The target is a ribosomal protein S18 acetylase RimI-like enzyme from Micromonosporaceae: MPETVLRPAGATDGGVIARIQLEAWRATYGHLNPAMVEGLDLDKTSENWARAATGTTHRIRVAVSDGTVIGYAVSGPPESEEPEGTGVINAVYLLPSARGIGAGRLLVEDALAGLAASGCTACMLWVAEQNPHARGFYEHLGFRYDGGRDEWRGLPIVRYRRPLAAERPLAPL

The starting nanobody, numbered sequentially along its chain: QVQLQESGGGLVQPGGSLRLSCAASGTIFGINGMGWYRQAPGKERELVASIFGKKRIKYAESVEGRFTISRDNVKNTLYLQMNSLKPEDTAMYYCRDGIFFSWGQGTQVTVSS

Predicted starting complex, target first:
């Protein structure tokens, strides 16, 4: 298996991130809210990701295997009232061909490490209630449903949370 | 090409009110939360208010109790109701999609007597 490596997203990644987003949205939400997928404009979405890659509020990382971007993750501060020290994973998406090789775990672990490095003590995320595969994936990674419920684009969503380890201290004496 | 457009700014006396609107177009709306930011001359942009989903809202401490953020998902419009305005609220106000970091042109709010 080619080794998967992570790197920051760059402005030239806009197109591939947009295509991964479309494929992931179609597979995940297409039967639940078709208009959401049908309304996605690849050119405008590509431009938006290219601009987002130069921003500083959110950390955007891509997974690369054999020279090809196969997935991405976004993490950053909460955009709603949350307990102090809470960080958020906003998105984790992979090409279907990249599933089952551990890239999703690598992206989540990298996001958790980034949030911990910025001083967060817990991580939360929202996932569609009607996505049992993603819920099971996050549960395996130490997330647990915390009782939070909301609605996003007409879809019921549930909040998952896990603690973060403190930033690793320097090597001992 | 502009995908977010702010309006509703203007000159107002201290204690006055304004309502800002942000019209979103295209497909970027709704990936995650949206928010209002402001930038006074010589300062960094700062968060004013954000909203995620239907009911998850965050305000900057300096505006809590005076400003109200809301969203109309049918019209794809984000609002900021600003009451009890103070001179320190003078700034260019921007709306933003929380993931894409898309900024509009901004709308100027000036509070002076």
């Amino acid at each position: 298996m080619p080794e998967t490596v992570l790197r920051p997203a760059g402005a030239t990644d806009g197109g591939v991130i947009a295509r991964i987003q479309l494929e992931a949205w179609r597979a995940t939400y297409g039967h639940l809210n078709p208009a959401m997928v049908e309304g996605l404009d690849l050119d405008k979405t590509s431009e938006n990701w290219a601009r987002a890659a130069t921003g500083t509020t959110h950390r955007i990382r891509v997974a690369v295997s054999d020279g090809t971007v196969i997935g991405y993750a976004v993490s950053g501060p909460p955009e709603s009232e949350e307990p102090e020290g809470t960080g958020v994973i906003n998105a984790v998406y992979l090409l279907p061909s990249a599933r089952g090789i551990g890239a999703g775990r690598l992206l989540v672990e990298d996001a958790l490490a980034g949030l911990a490095a910025s001083g967060c003590t817990a991580c939360m995320l929202w996932v569609a209630e009607q996505n049992p595969h993603a819920r099971g994936f996050y549960e395996h990674l130490g997330f647990r449903y915390d009782g939070g419920r909301d609605e996003w684009r007409g879809l019921p969503i549930v909040r998952y949370r896990r603690p973060l380890a403190a930033e690793r201290p320097l090597a001992p004496l | 090409q502009v995908q977010l457009q702010e309006s509703g700014g203007g000159l107002v006396q201290p204690g006055g009110s304004l309502r800002l609107s942000c019209a979103a177009s295209g497909t970027i709306f709704g990936i995650n939360g949206m928010g209002w930011y402001r930038q006074a001359p010589g300062k960094e942009r700062e968060l004013v208010a954000s909203i995620f989903g239907k009911k998850r809202i965050k305000y900057a401490e300096s505006v809590e109790g005076r400003f109200t953020i809301s969203r109309d998902n049918v019209k794809n419009t984000l609002y900021l109701q600003m009451n009890s305005l103070k001179p320190e609220d003078t700034a260019m106000y921007y709306c933003r999609d929380g993931i894409f970091f898309s900024w509009g042109q901004g709308t100027q709010v000036t509070v002076s007597s």

All structures and outcomes here are computed predictions, not laboratory measurements.

## Step 1: Ser50 and Ile51

Predicted affinity after S50A/I51G, both in CDR2, is reduced. Ser50 hydrogen-bonds to the backbone of target Glu79, which alanine's side chain cannot do. Ile51 has no consistent target contact, but glycine there may loosen the loop. The variant cannot be placed reliably, and the starting sequence remains the working design.

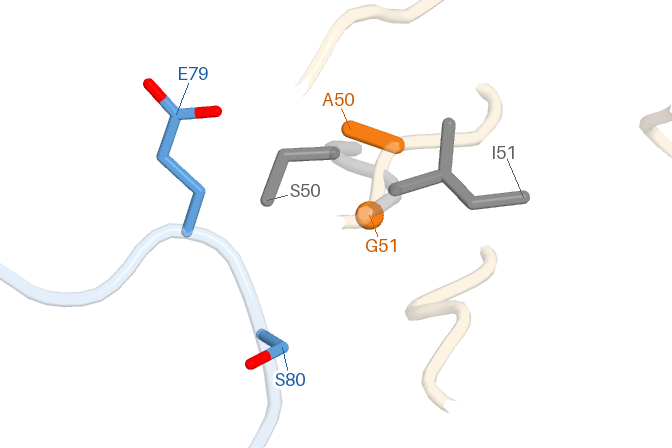
S50A/I51G near target Glu79 and Ser80, with old side chains gray, new ones orange and target residues blue. Each close-up shows one of several predicted models, with close polar atoms joined by dashes; the discussion ignores those that don't recur across predictions.

## Step 2: Phe52 and Ile99

If the binder takes on F52G/I99F, its predicted engagement is severely impaired. Phe52 in CDR2 rests against target Trp126, Trp152 and Ile157, while Ile99 in CDR3 meets target Trp49 and Asn90. Glycine gives up a large hydrophobic surface, and phenylalanine may crowd position 99, though no dependable pose emerges to show this.

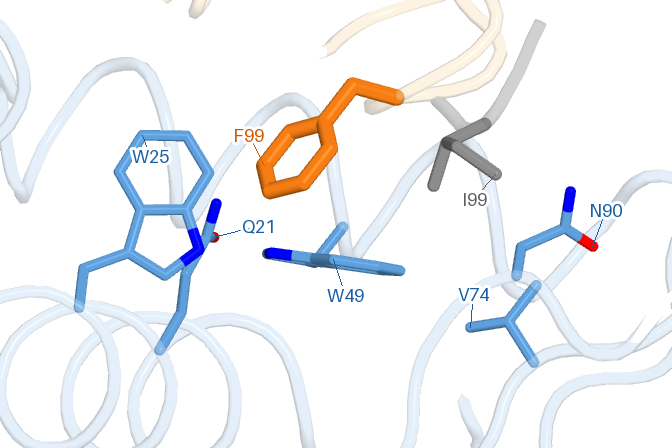
I99F laid onto the earlier pose, near target Trp25, Trp49 and Asn90.

## Step 3: Ile51 and Gly53

The modelled interaction of the I51P/G53Y variant loses strength against the working design. Gly53 only grazes target Asp150 and Glu151, and the variant's placement is uncertain, so contacts explain little. Restricting the backbone with proline and replacing a flexible glycine could each distort CDR2.

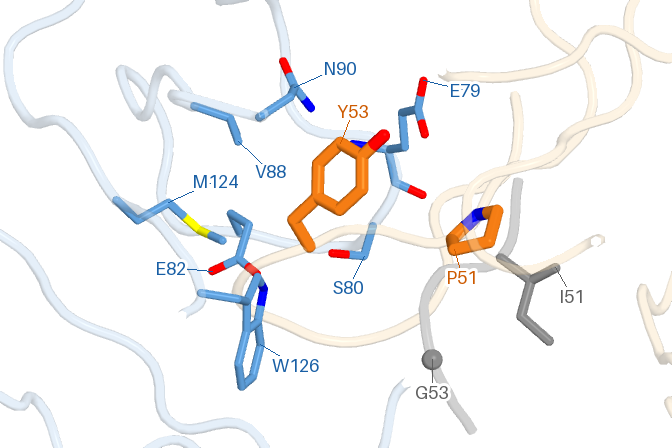
G53Y/I51P laid onto the earlier pose, near target Glu79, Asn90 and Trp126.

## Step 4: Phe29, Gly53 and Phe100

The computed binding verdict for F29Q/G53H/F100P is much worse. Phe29 in CDR1 bonds to target Arg153 through its backbone, which glutamine could also do. Proline, however, removes the CDR3 ring that lies against target Asn48 and Trp49. With all three loops changed and no reliable pose, the cause stays open.

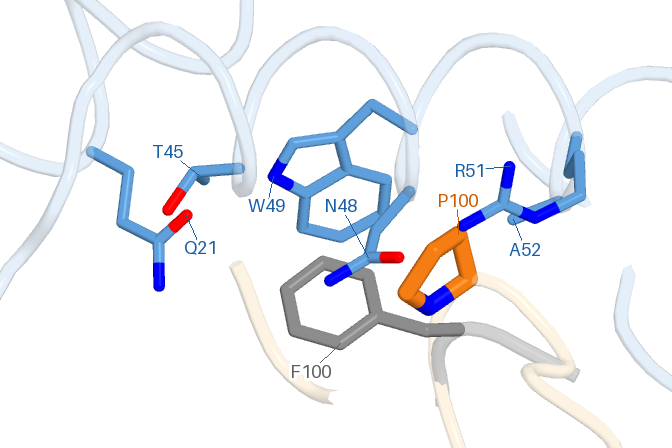
F100P laid onto the earlier pose, near target Asn48 and Trp49.

## Step 5: Phe29, Asn32 and Phe52

The F29L/N32S/F52K variant is predicted to bind far more weakly than the working design. Asn32 in CDR1 has only marginal contacts to lose, whereas lysine replaces Phe52 with a charge beside the target's two tryptophans and Ile157. That mismatch is a plausible cause, but the variant has no trustworthy pose.

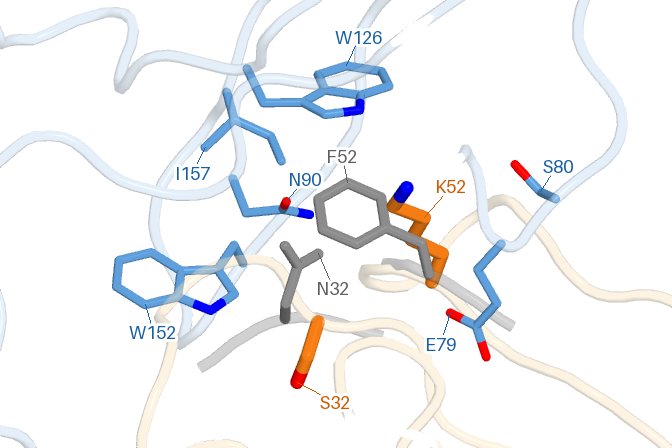
F52K/N32S near target Glu79, Trp126, Trp152 and Ile157.

## Step 6: Asn32 and Arg56

Predicted affinity after N32S/R56H is improved. Ser32 gains a hydrogen bond to target Glu79. In CDR2, Arg56 formed a salt bridge with target Asp150 and bonded to the backbone of Arg149, but it also lay near the target's positive Arg159. The mostly neutral His56 still packs against Trp126 and now packs against and hydrogen-bonds to Asp150, probably with less repulsion.

The pair comes out ahead even though binder Gln3 and Ile31 lose their packing on target Lys44 and Trp25, respectively. Both substitutions enter the working design.

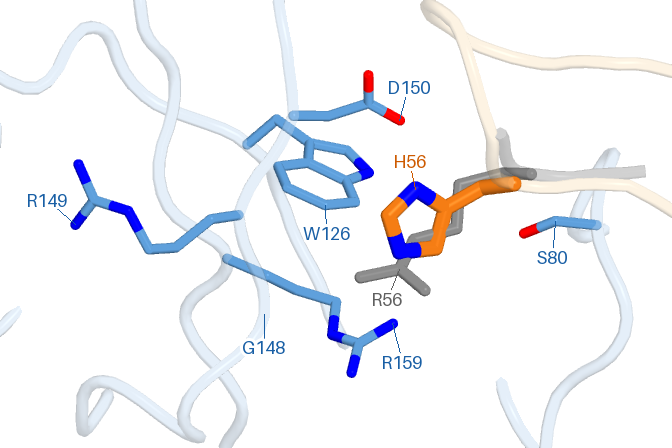
R56H among target Trp126, Arg149, Asp150 and Arg159.

## Step 7: Ser50, Ile51 and Phe52

With S50Y/I51Y/F52V, engagement is expected to be greatly impaired. Tyrosine is bulky for the spot where Ser50 bonds to the backbone of target Glu79. Valine is hydrophobic but may be too short to cover target Trp126 and Ile157 as Phe52 does. No reliable pose is available to check either idea.

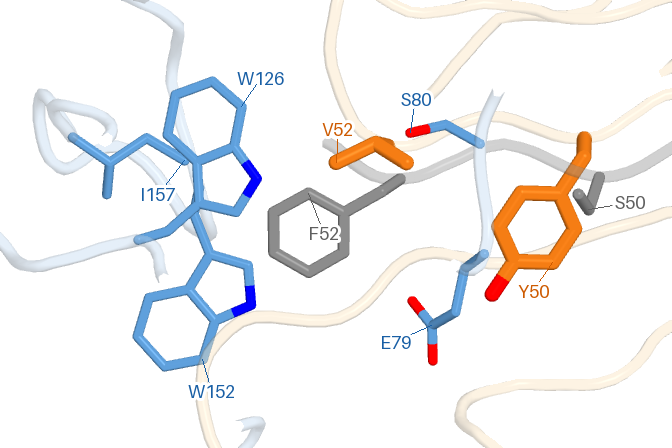
F52V/S50Y near target Glu79, Trp126 and Ile157.

## Step 8: Thr27 and Gly53

The interaction of the T27F/G53R variant is predicted to lose much of the working design's strength. Thr27 in CDR1 has no regular target contact. Arginine at 53 might seem suited to the target's nearby Asp150 and Glu151, yet no convincing complex results. Every replacement of Gly53 so far accompanies a loss, hinting that the loop needs glycine.

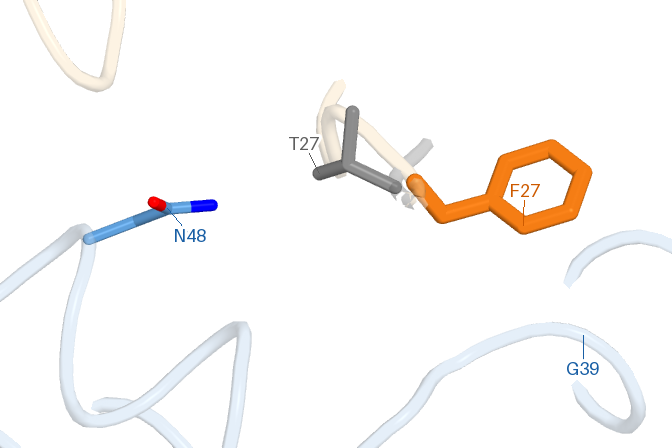
T27F laid onto the earlier pose, near target Gly39 and Asn48.

## Step 9: His56, Lys58 and Ile99

For H56E/K58P/I99M, the modelled verdict is much worse binding. The binder adopts a different pose, in which Glu56 loses histidine's contacts with target Trp126 and Asp150, and Pro58 loses lysine's contact with Ser80. Met99 meets target Trp25 and Trp49 in place of His58 and Asn90. Repulsion between glutamate and Asp150, or a proline-stiffened backbone, could be displacing CDR2.

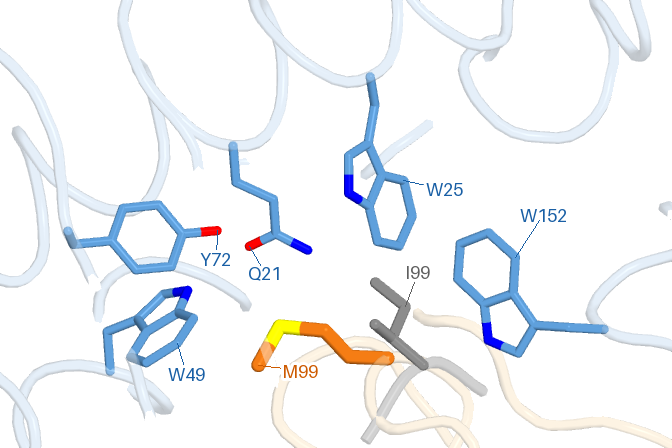
I99M near target Trp25 and Trp49, with the old binder laid onto the new pose.

## Step 10: Ile28, Gly33 and Lys54

The I28F/G33R/K54H variant is a weaker predicted binder than the working design. In a shifted pose, Phe28 reaches target Asn48, Arg33 adds contacts with Glu79, and binder Phe29 and Ile31 find new hydrophobic partners. However, His54 lacks lysine's salt bridge to target Glu151, and binder Ser32 and Ser50 both lose their hydrogen bonds to Glu79. The added packing apparently fails to repay these polar losses.

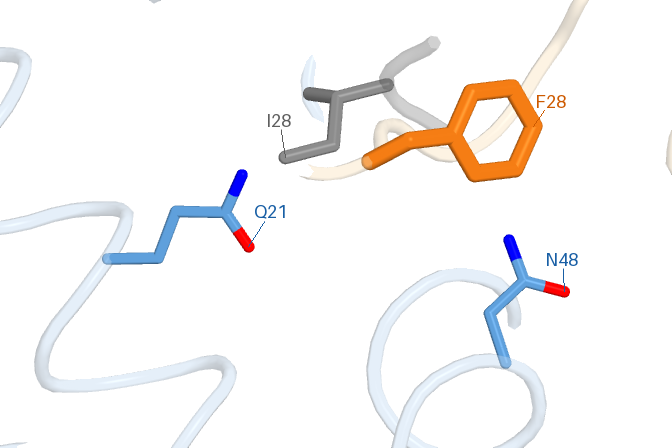
I28F near target Gln21 and Asn48, with the old binder laid onto the new pose.

## Step 11: Gly33 and His56

Computed affinity after G33P/H56R is reduced. Proline packs against target Glu79 but has no backbone NH, and Gly33's hydrogen bond to that residue disappears. Arg56 restores both the salt bridge to target Asp150 and the like-charge encounter with Arg159. As the pose shifts, binder Ile31 gains packing on target Trp126 and Trp152, but Ser32 loses its bond to Glu79 and Ile57 its backbone pairing with Glu81. The working design stays as step 6 left it.

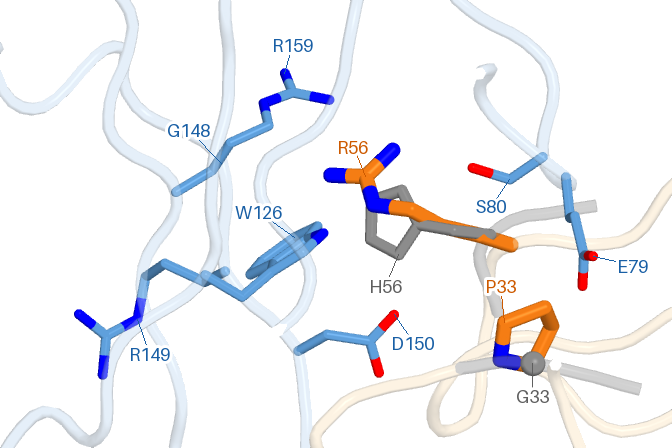
H56R/G33P near target Glu79, Asp150 and Arg159.

## Step 12: Ile28, Ser32 and Gly98

If the binder takes on I28L/S32G/G98S, its engagement will likely be enhanced. Leu28, like isoleucine, only brushes target Arg153. Gly32 gives up serine's hydrogen bond to target Glu79, but Ser98 in CDR3 now bonds to and packs against that glutamate, which Gly98 scarcely reached. The hydroxyl may be better placed on CDR3, although its effect is not isolated. All three substitutions are carried forward.

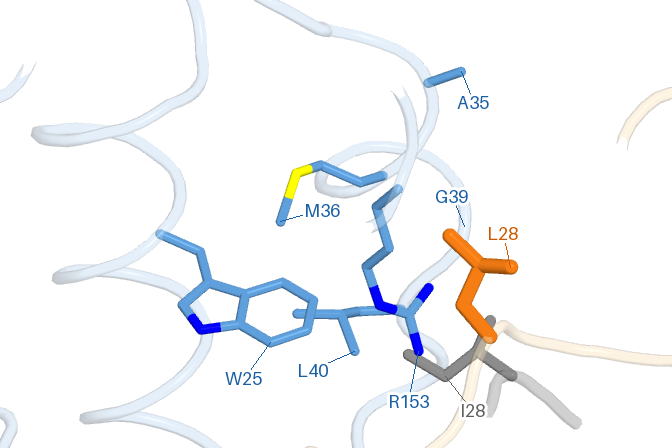
I28L near target Trp25, Leu40 and Arg153.

## Step 13: Gly30 and Gly33

The G30T/G33S variant's predicted interaction loses strength against the working design. The backbone hydrogen bond at CDR1 position 30 moves from target Arg153 to Trp152. Ser33 contacts Glu79 through its side chain where glycine used its backbone, and binder Ile57 no longer pairs with target Glu81. These glycines may permit a close fit that even small side chains disturb.

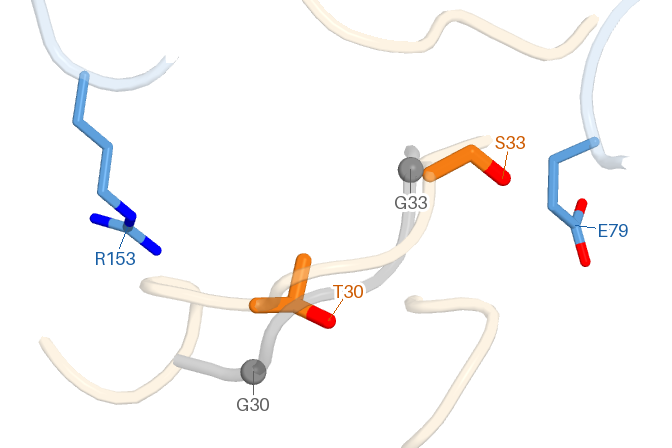
G30T/G33S near target Glu79 and Arg153.

## Step 14: Gly33, Phe52 and Lys54

The predicted verdict on G33Y/F52V/K54R is much worse binding. Arginine keeps the charge that Lys54 offers target Glu151. Tyrosine, though, adds bulk where Gly33 bonds to target Glu79, and valine again removes the ring facing Trp126, Trp152 and Ile157. Without a dependable pose, their separate effects are unknown.

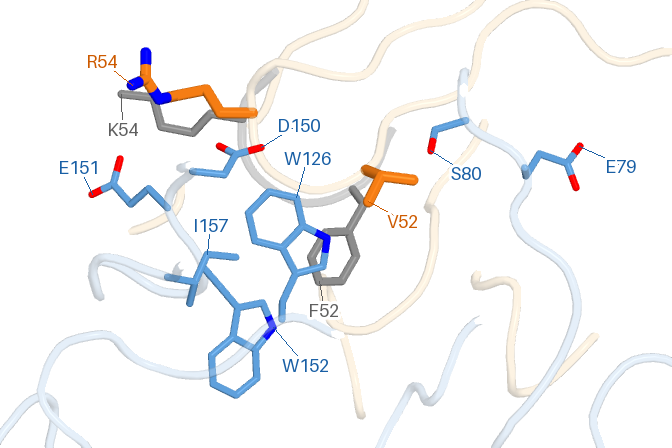
F52V/K54R near target Trp126, Glu151, Trp152 and Ile157.

## Step 15: Leu28, His56 and Ser98

The L28I/H56R/S98G variant is expected to be a far weaker binder than the working design. Ile28 packs against target Asn48. Gly98 makes a backbone bond to target His58 but loses serine's hold on Glu79. Arg56 regains its bonds to target Arg149 and Asp150, again close to Arg159. Reverting all three together supports their joint value without ranking them.

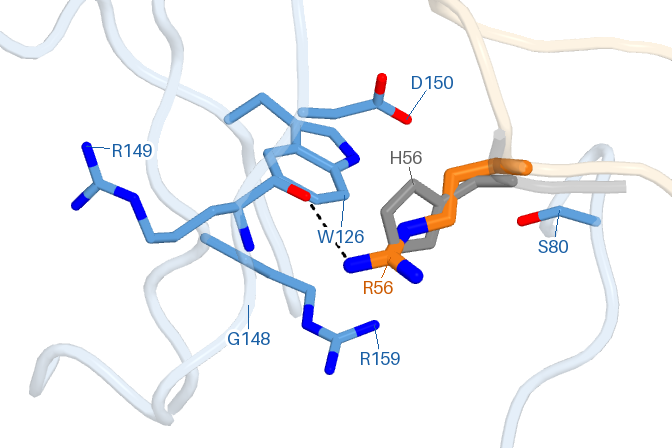
H56R among target Trp126, Arg149, Asp150 and Arg159.

## The final design

The best design overall comes from step 12 and carries I28L/N32G/R56H/G98S relative to the start: QVQLQESGGGLVQPGGSLRLSCAASGTLFGIGGMGWYRQAPGKERELVASIFGKKHIKYAESVEGRFTISRDNVKNTLYLQMNSLKPEDTAMYYCRDSIFFSWGQGTQVTVSS

It is predicted to bind far better than the starting nanobody, with moderate confidence in the modelled interface.

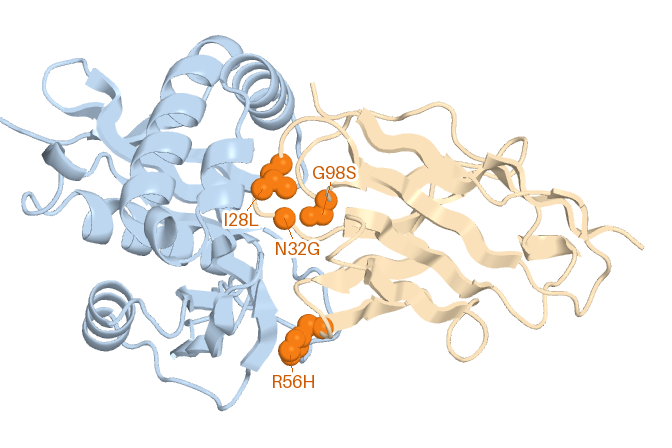
The final complex, with the target pale blue, the binder pale orange and side chains that differ from the start as orange spheres.

## What this target wants

Because substitutions always came in groups, preferences at single positions are inferences. The predictions favor an aromatic Phe52 against target Trp126, Trp152 and Ile157, with further hydrophobic packing from binder Ile31, Ile99 and Phe100 around target Trp25, Trp49 and Val74.

Target Glu79 appears best served by small hydrogen-bonding partners: binder Ser50, Ser98 and the backbone of Gly33. Nearby, binder Ile57 pairs its backbone with target Glu81. Along the target's acidic Asp150 and Glu151, the predictions favor a positive Lys54 but histidine at 56, where target Arg159 lies close.

They argue against shrinking or charging Phe52, placing arginine or glutamate at 56, and introducing prolines into the binding loops. They also favor keeping glycine at 30, 33 and 53, since no variant that adds a side chain there comes out ahead, even when it gains contacts.